# Mutating a minibinder against an ArsC family regulator

The target is an ArsC family transcriptional regulator from Methanomicrobiales, or possibly one domain of it: MKKILFVCTHNAGRSQIAEGYMNARYGNRFQAFSAGSEPVESINPYAVYTMAEIGIDIRDQRPKLIDDFDGIEMDLLITLCDSGTCPLFPWAKETIHQTFPDPSKITGTEEEIQAGVREIRDAITTWIDESFGKA

The starting design is a helical minibinder of 71 residues: MSERDIRELAEIFGRLVERGLPRLAYKLAKFLAKRYLEGRMSGEEVVRVAREALAYKEARLEKREAKKAAQ

Predicted starting complex, target first:
């Protein structure tokens, strides 16, 4: 079973969505984790909401500092950070850089935020399926 | 791996120990040595990764000290 670490800056949205989806959809092949360089106090509730829409419960996932993974070898590091600010993690055998929009920057009505975060969730899950999905 | 590379690695790991991270230094050295011996990293890559890890950890320690002082 291969180990994957997803990282973004705050570990509240993008990396939590990726962790949850990878484990739920590909948990027989991969064990996924997530972390951030500047983790916030709690998971983005819109990430929780939009993942629940596709039947995946991430309510128990929590933002974590990437230093908590020091010395733990990963088969794959996947950085989701905005350009230029990804944390360093030397313990990975391979690194992939794939940027997605930051869901915390979406503003508007409740429904506009939900729709925007849903689009980001779809972009992440589609990318995971295209990158790791096989019959 | 060049003699210069070996010397720089010793300095980097010694610095990690001085900063209070001897277990991290040991784990990092073990990981990088394994990848070098497997042919998955060059000596130059090993030194670069070690140098960046030290710089990152030193920056993190400075930030933590500043945050503690602000409390």
């Amino acid at each position: 079973m291969k180990k994957i670490l997803f990282v973004c800056t705050h570990n509240a949205g993008r990396s939590q969505i990726a962790e949850g989806y990878m484990n739920a959809r590909y948990g027989n092949r991969f064990q996924a984790f997530s972390a951030g360089s500047e983790p916030v106090e709690s998971i983005n509730p819109y990430a929780v909401y939009t993942m629940a829409e596709i039947g995946i419960d991430i309510r128990d996932q929590r933002p974590k500092l990437i230093d908590d993974f020091d010395g733990i070898e990963m088969d794959l590091l996947i950085t989701l950070c905005d350009s230029g600010t990804c944390p360093l993690f030397p313990w990975a055998k391979e690194t992939i850089h794939q940027t997605f929009p930051d869901p915390s920057k979406i503003t508007g009505t409740e429904e506009e935020i939900q729709a925007g975060v849903r689009e980001i969730r779809d972009a992440i899950t589609t990318w995971i399926d295209e990158s790791f999905g096989k019959a | 791996m060049s003699e210069r590379d070996i010397r720089e690695l010793a300095e980097i790991f010694g610095r990690l120990v001085e900063r209070g991270l001897p277990r991290l230094a040991y784990k990092l050295a073990k990981f990088l040595a394994k990848r070098y011996l497997e042919g998955r990293m060059s000596g130059e890559e090993v030194v670069r990764v070690a140098r960046e890890a030290l710089a990152y950890k030193e920056a993190r320690l400075e930030k933590r000290e500043a945050k503690k002082a602000a409390q």

The site consists mostly of target loops. Leu88, Pro90 and Trp91 offer a nonpolar surface, while Glu38, Asp67, Asp70 and Glu73 supply negative charge. The binder meets it with its second and third helices.

Nothing here is measured in a lab: every structure and outcome is computed. Each mutant is made from the best design so far, the working design, and compared with it. Mutations are always in the binder.

## 1. Glu11

Glu11, in the first helix, has no lasting contact with the target. Would changing glutamate 11 to lysine weaken binding?

No, predicted binding is about the same, and the mutation is not kept. Lys11 also stays clear of the target, which probably explains why reversing the charge matters so little.

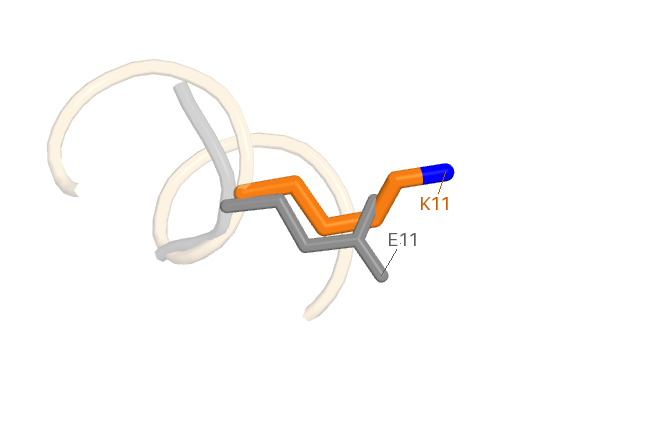
Glutamate 11 to lysine, with the old side chain gray and the new one orange; target residues, blue in close-ups, are too distant to appear. In every panel, a dashed line is a polar contact in that particular model; only those that persist from model to model count as bonds in the text.

## 2. Phe31

Phe31, in the second helix, rests against the target's Glu73 and Trp91. Is phenylalanine 31 to arginine positive, negative or neutral for affinity?

Negative, by prediction, so Phe31 stays. The mutant has no reliable placement on the target. Arginine could pair with Glu73, but may cover Trp91 less well than a ring does.

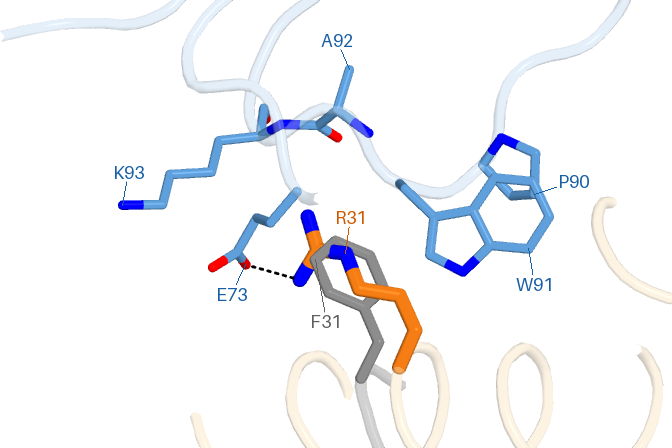
Phenylalanine 31 to arginine, beside target Glu73, Trp91 and Lys93.

## 3. Pro22 and Phe31

In the second helix, Pro22 makes no steady target contact, while Phe31 touches target Glu73 and Trp91. True or false: proline 22 to alanine with phenylalanine 31 to tyrosine strengthens binding?

True, predicted binding improves, and this becomes the working design. Tyr31 keeps the packing and adds a hydrogen bond to Glu73. Ala22 remains out of contact but could affect the helix, so neither mutation earns sole credit.

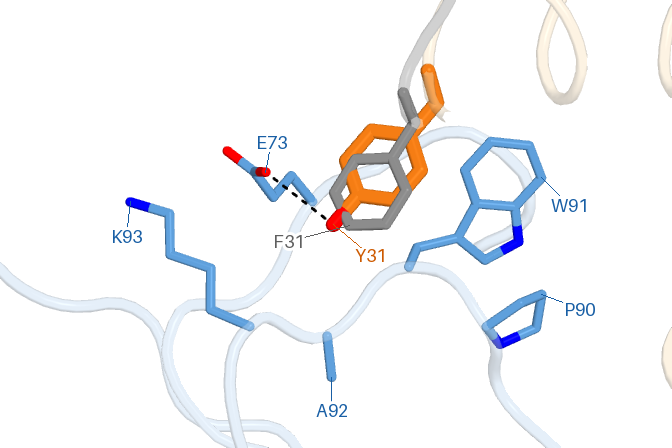
Phenylalanine 31 to tyrosine, with target Glu73, Pro90 and Trp91.

## 4. Tyr31 and Tyr56

Tyr31 hydrogen-bonds to target Glu73, and Tyr56, in the third helix, lies against target Pro87 and Leu88. Would tyrosine 31 to phenylalanine with tyrosine 56 to tryptophan bind less well?

No, about as well in the prediction, and both tyrosines stay. Phe31 loses the hydrogen bond but extends its packing to target Ala92 and Lys93. Trp56 gives up Leu88, reaches target Ser37 and Ile66, and hydrogen-bonds to target Asp67. Gains and losses may cancel.

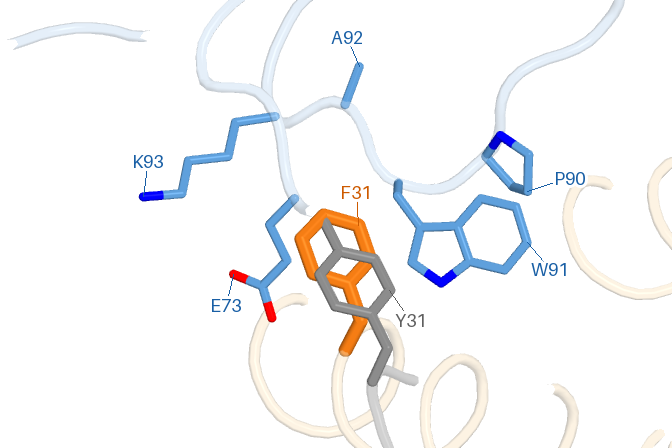
Tyrosine 31 to phenylalanine, near target Glu73, Trp91, Ala92 and Lys93.

## 5. Leu24, Lys27 and Ala53

Leu24 and Lys27, in the second helix, touch target Trp91, with Leu24 also against Asp70. Ala53, in the third, grazes target Leu88 and Pro90. How do leucine 24 to alanine, lysine 27 to isoleucine and alanine 53 to valine together rate for affinity?

Most likely negative, and the mutant is dropped. Its computed position is uncertain. Shorter side chains at 24 and 27 may leave Trp91 less covered, but the three effects cannot be separated.

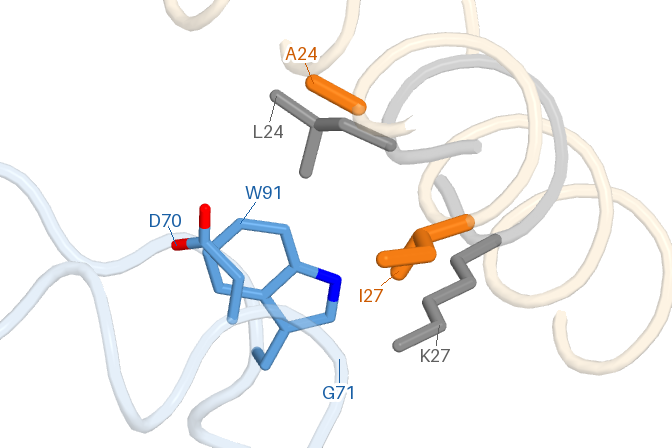
Lysine 27 to isoleucine and leucine 24 to alanine, by target Asp70, Gly71 and Trp91.

## 6. Tyr31 and Arg60

Tyr31 contacts target Glu73 and Trp91. Arg60, in the third helix, forms a salt bridge with target Asp67 and a hydrogen bond to the target backbone at Ser37. True or false: tyrosine 31 to histidine with arginine 60 to methionine tightens binding?

False; predicted binding weakens, and neither is kept. No dependable bound structure emerges. Methionine cannot reproduce arginine's polar contacts, a plausible cause, though histidine may contribute.

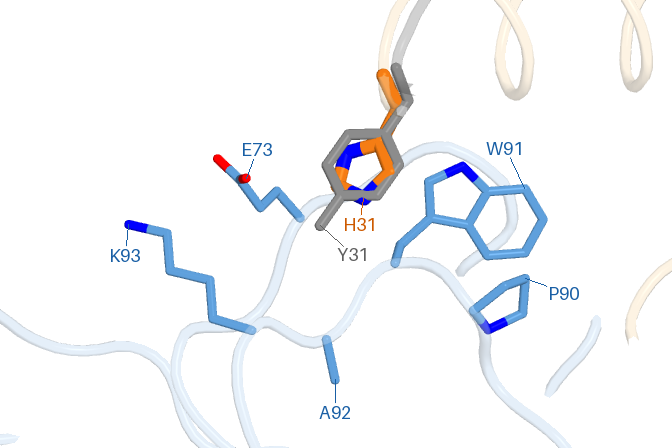
Tyrosine 31 to histidine, alongside target Glu73 and Trp91.

## 7. Tyr31

Tyr31 lies on target Trp91 and hydrogen-bonds to Glu73. Would tyrosine 31 to glutamate bind less well?

Yes, far less well by prediction, so Tyr31 remains. The mutant cannot be placed with confidence. Glutamate removes the ring and probably sets a negative charge against the equally negative Glu73.

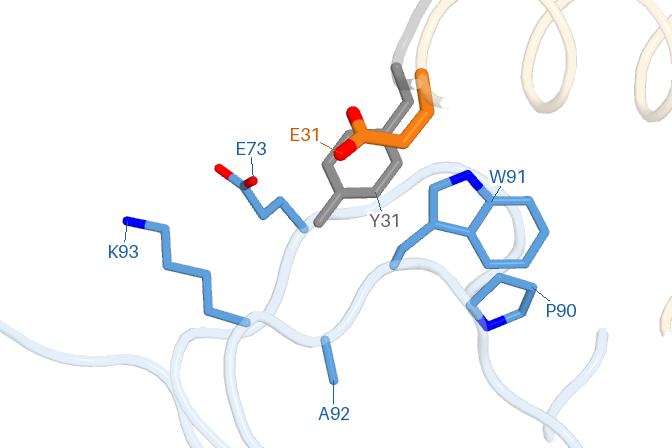
Tyrosine 31 to glutamate, next to target Glu73, Trp91 and Lys93.

## 8. Lys27

Lys27 runs along target Trp91. Is lysine 27 to tyrosine positive, negative or neutral for affinity?

Strongly negative in the prediction, and it is discarded. The binding arrangement becomes uncertain. A slender, flexible, positive side chain may suit this spot near the target's Asp70 better than a bulky neutral ring.

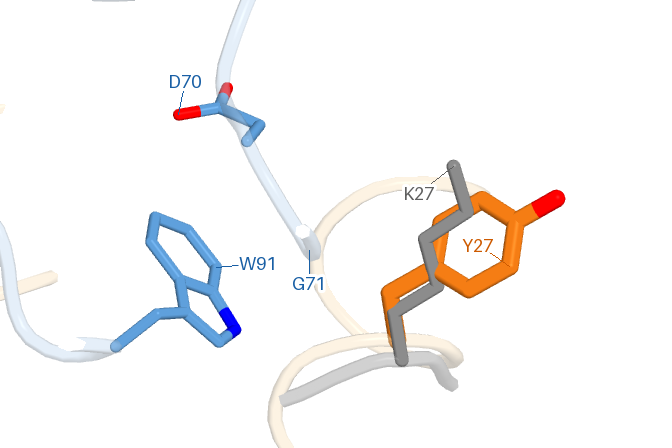
Lysine 27 to tyrosine, with target Asp70, Gly71 and Trp91.

## 9. Leu28 and Arg60

Leu28, in the second helix, sits against target Pro90 and Trp91, while Arg60 engages target Ser37 and Asp67. True or false: leucine 28 to valine with arginine 60 to histidine strengthens binding?

False; predicted binding is far weaker, and the working design stands. No trustworthy contacts can be read. Both replacements are shorter, and histidine is usually uncharged, so lost packing, a lost salt bridge or both could be responsible.

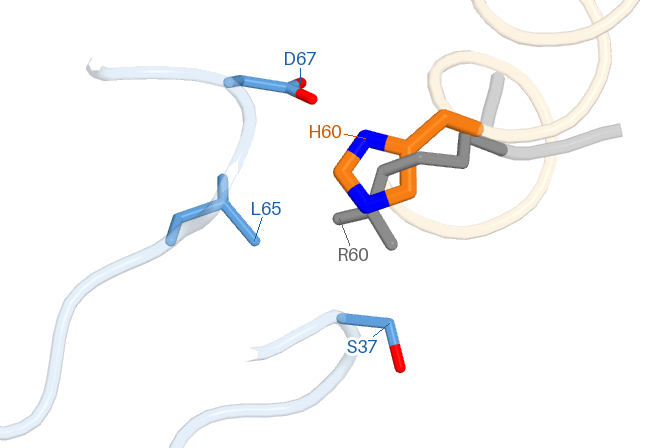
Arginine 60 to histidine, near target Ser37, Leu65 and Asp67.

## 10. Leu28

Leu28 nestles against target Pro90 and Trp91. Would leucine 28 to isoleucine bind less well?

Yes, predicted binding falls, and leucine stays. The mutant's placement is unreliable. Isoleucine is just as large and nonpolar but branches nearer the backbone, which suggests that shape matters here.

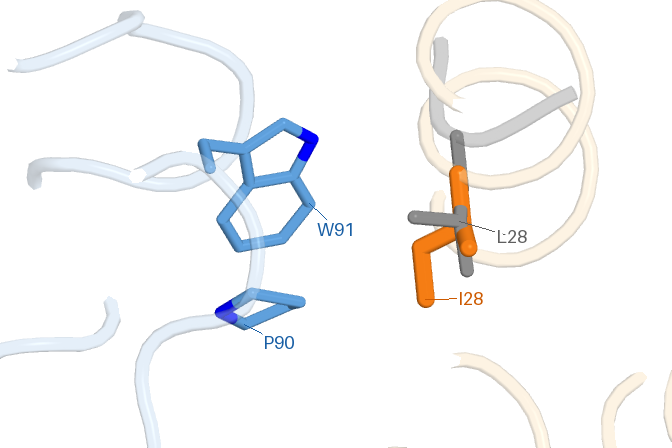
Leucine 28 to isoleucine, beside target Pro90 and Trp91.

## 11. Arg4 and Ala53

Arg4, in the first helix, has no regular target partner, and Ala53 only brushes target Leu88 and Pro90. How does arginine 4 to glutamate with alanine 53 to phenylalanine rate for affinity?

Most likely positive, and both enter the working design. Phe53 packs against target Leu88, Pro90 and Trp91, while Glu4 stays out of contact. Filling that nonpolar space is a plausible explanation, though the mutations are not tested apart. The predicted gain comes despite Tyr31 losing its hydrogen bond to target Glu73.

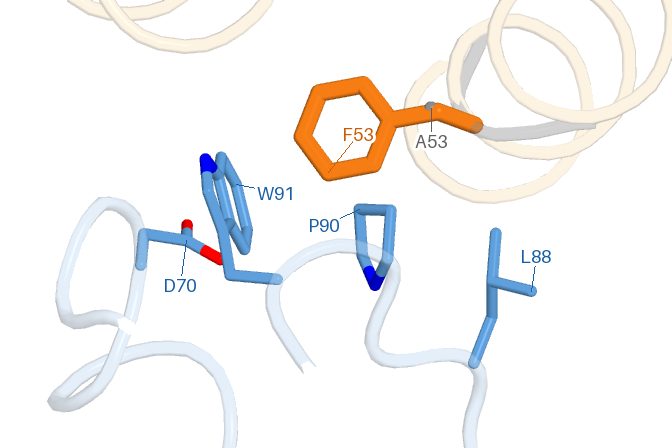
Alanine 53 to phenylalanine, among target Asp70, Leu88, Pro90 and Trp91.

## 12. Tyr31, Val49 and Glu52

Tyr31 touches target Glu73 and Trp91. In the third helix, Val49 meets target Pro90 and Glu52 meets target Leu88. True or false: tyrosine 31 to histidine, valine 49 to arginine and glutamate 52 to methionine together strengthen binding?

False; predicted binding is essentially unchanged, and none is kept. His31 hydrogen-bonds to Glu73, both His31 and Arg49 bond to the target backbone, and Met52 lies on Leu88. Possibly offsetting this, binder Lys34 loses its salt bridge to Glu73, Phe53 leaves Leu88, and Arg60 releases target Ser37. Histidine's acceptance here hints that losing Arg60 is what hurts mutant 6, although the backgrounds differ.

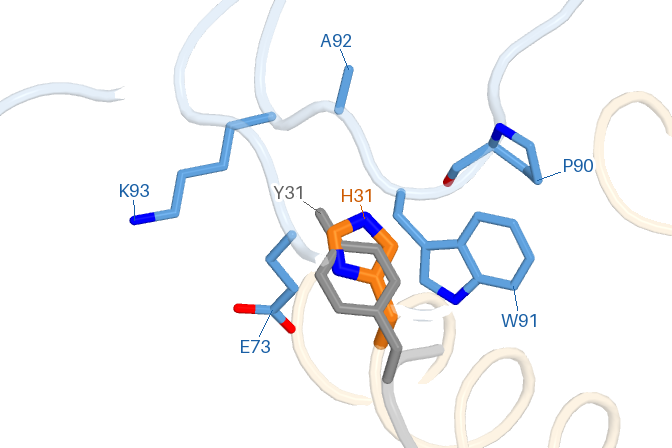
Tyrosine 31 to histidine, with target Glu73, Pro90 and Trp91.

## 13. Leu24

Leu24 leans on target Asp70 and Trp91. Would leucine 24 to threonine bind less well?

No, it is predicted to bind better, and it becomes the working design. Thr24 leaves Trp91 and hydrogen-bonds to Asp70. Binder Lys27 gains hydrogen bonds to Asp70's backbone and to Trp91, and touches target Gly71. Glu52's packing on target Leu88 and a bond from Tyr56 to target Asp67 are lost. A small polar side chain may suit the acidic neighbor and let Lys27 settle closer.

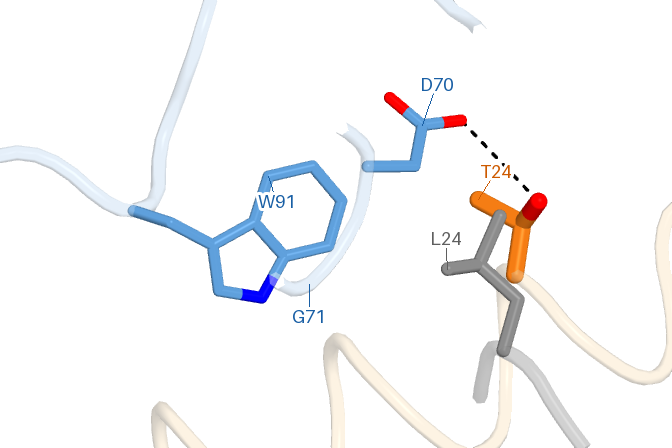
Leucine 24 to threonine, by target Asp70, Gly71 and Trp91.

## 14. Leu28

Leu28 still covers target Pro90 and Trp91. Is leucine 28 to asparagine positive, negative or neutral for affinity?

Sharply negative, by prediction, so it is set aside. No convincing complex is modelled. Asparagine branches like leucine, but its polar amide probably suits these nonpolar rings poorly. Together with the isoleucine result, this suggests that both shape and hydrophobicity count.

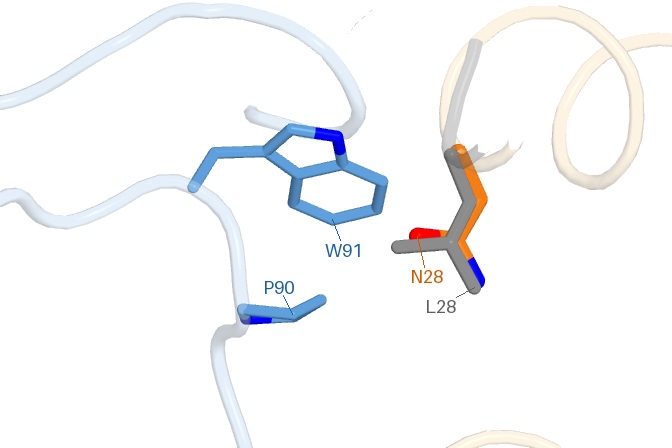
Leucine 28 to asparagine, facing target Pro90 and Trp91.

## 15. Phe53 and Tyr56

Phe53 contacts target Leu88, Pro90 and Trp91, and Tyr56 contacts target Pro87 and Leu88. True or false: phenylalanine 53 to tyrosine with tyrosine 56 to phenylalanine strengthens binding?

False; predicted binding weakens, and the swap is dropped. Tyr53 hydrogen-bonds to target Asp70 but leaves Leu88, while Phe56 keeps its packing and adds target Ser37. Burying a hydroxyl at 53 may be costly, but the contacts do not clearly explain the decline.

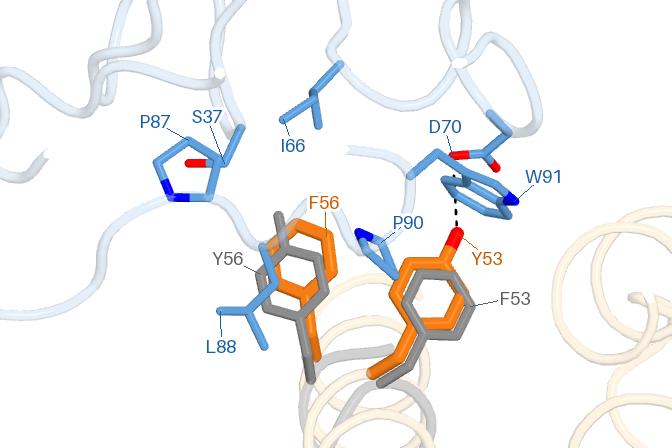
Phenylalanine 53 to tyrosine and tyrosine 56 to phenylalanine, with target Ser37, Asp70, Pro87, Leu88, Pro90 and Trp91.

## 16. Glu52, Lys57 and Arg60

Along the third helix, Glu52 skims target Leu88, Lys57 forms salt bridges with target Asp67 and Asp70, and Arg60 bonds to the target backbone at Ser37. Would glutamate 52 to tyrosine, lysine 57 to glycine and arginine 60 to histidine together bind less well?

Yes, predicted binding drops steeply, and none is carried forward. The mutant's position is unresolved. It loses positive charges near the target's aspartates, and glycine may loosen the helix, but no single mutation can be blamed.

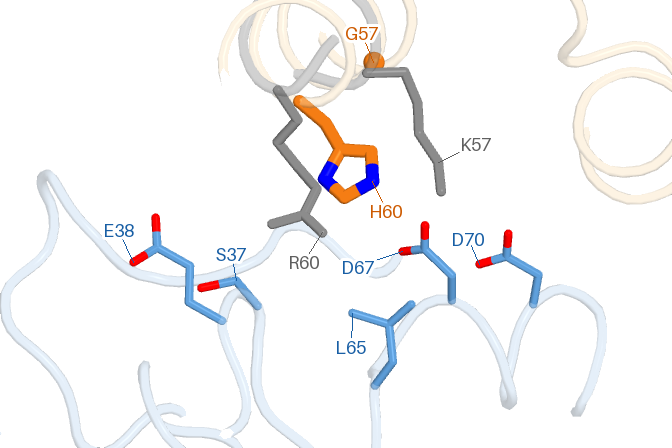
Arginine 60 to histidine and lysine 57 to glycine, laid onto the earlier design's pose near target Ser37, Asp67 and Asp70.

## 17. Leu16, Leu37 and Arg40

The binder's Leu16 (first helix), Leu37 (second helix) and Arg40 (a loop) all lack steady target contacts. How do leucine 16 to phenylalanine, leucine 37 to lysine and arginine 40 to serine together rate for affinity?

Most likely positive, and all three are kept. None of the new residues holds a target contact, and Thr24 loses its hydrogen bond to target Asp70. The contacts do not explain this gain; an effect on the binder's own fold is possible.

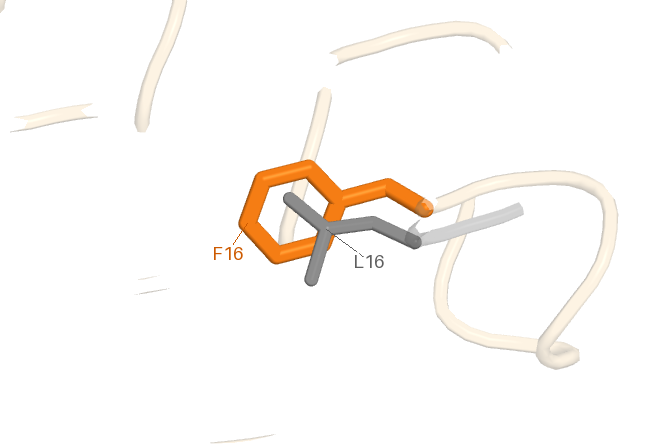
Leucine 16 to phenylalanine, with no target residue near enough to draw.

## What does this target want from a binder?

The best design is mutant 17, predicted to bind far better than the start, with a confidently modelled interface. It carries Glu4, Phe16, Ala22, Thr24, Tyr31, Lys37, Ser40 and Phe53: MSEEDIRELAEIFGRFVERGLARTAYKLAKYLAKRYKEGSMSGEEVVRVAREFLAYKEARLEKREAKKAAQ

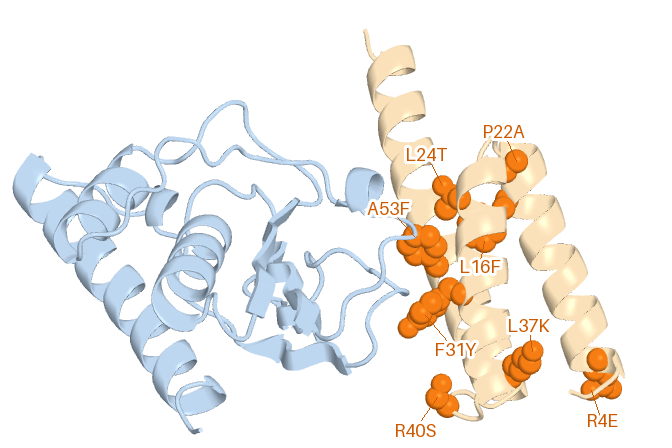
The final complex, with the target pale blue, the binder pale orange and side chains that differ from the start as orange spheres.

The predictions favor close nonpolar packing around the target's Leu88, Pro90 and Trp91. On the binder, that means leucine at 28, phenylalanine at 53 and a ring at 31, where tyrosine is retained and phenylalanine or histidine is tolerated alongside other mutations. Val49 and Tyr56 extend this cover along the target loop.

Around that core, the favored design answers the target's acids with long, positive side chains: Lys34 at Glu73, Lys57 at Asp67 and Asp70, and Arg60 at Asp67. Binder Lys27 lies along target Trp91 and bonds to Asp70's backbone, and threonine is preferred to leucine nearby at 24.

The predictions argue against arginine or glutamate at 31, tyrosine at 27, and isoleucine or asparagine at 28. Every mutant replacing Lys57 or Arg60 also fares worse, though always with other mutations present. Extra hydrogen bonds do not guarantee a predicted gain, so the safer course is to preserve the nonpolar fit and the charges around it.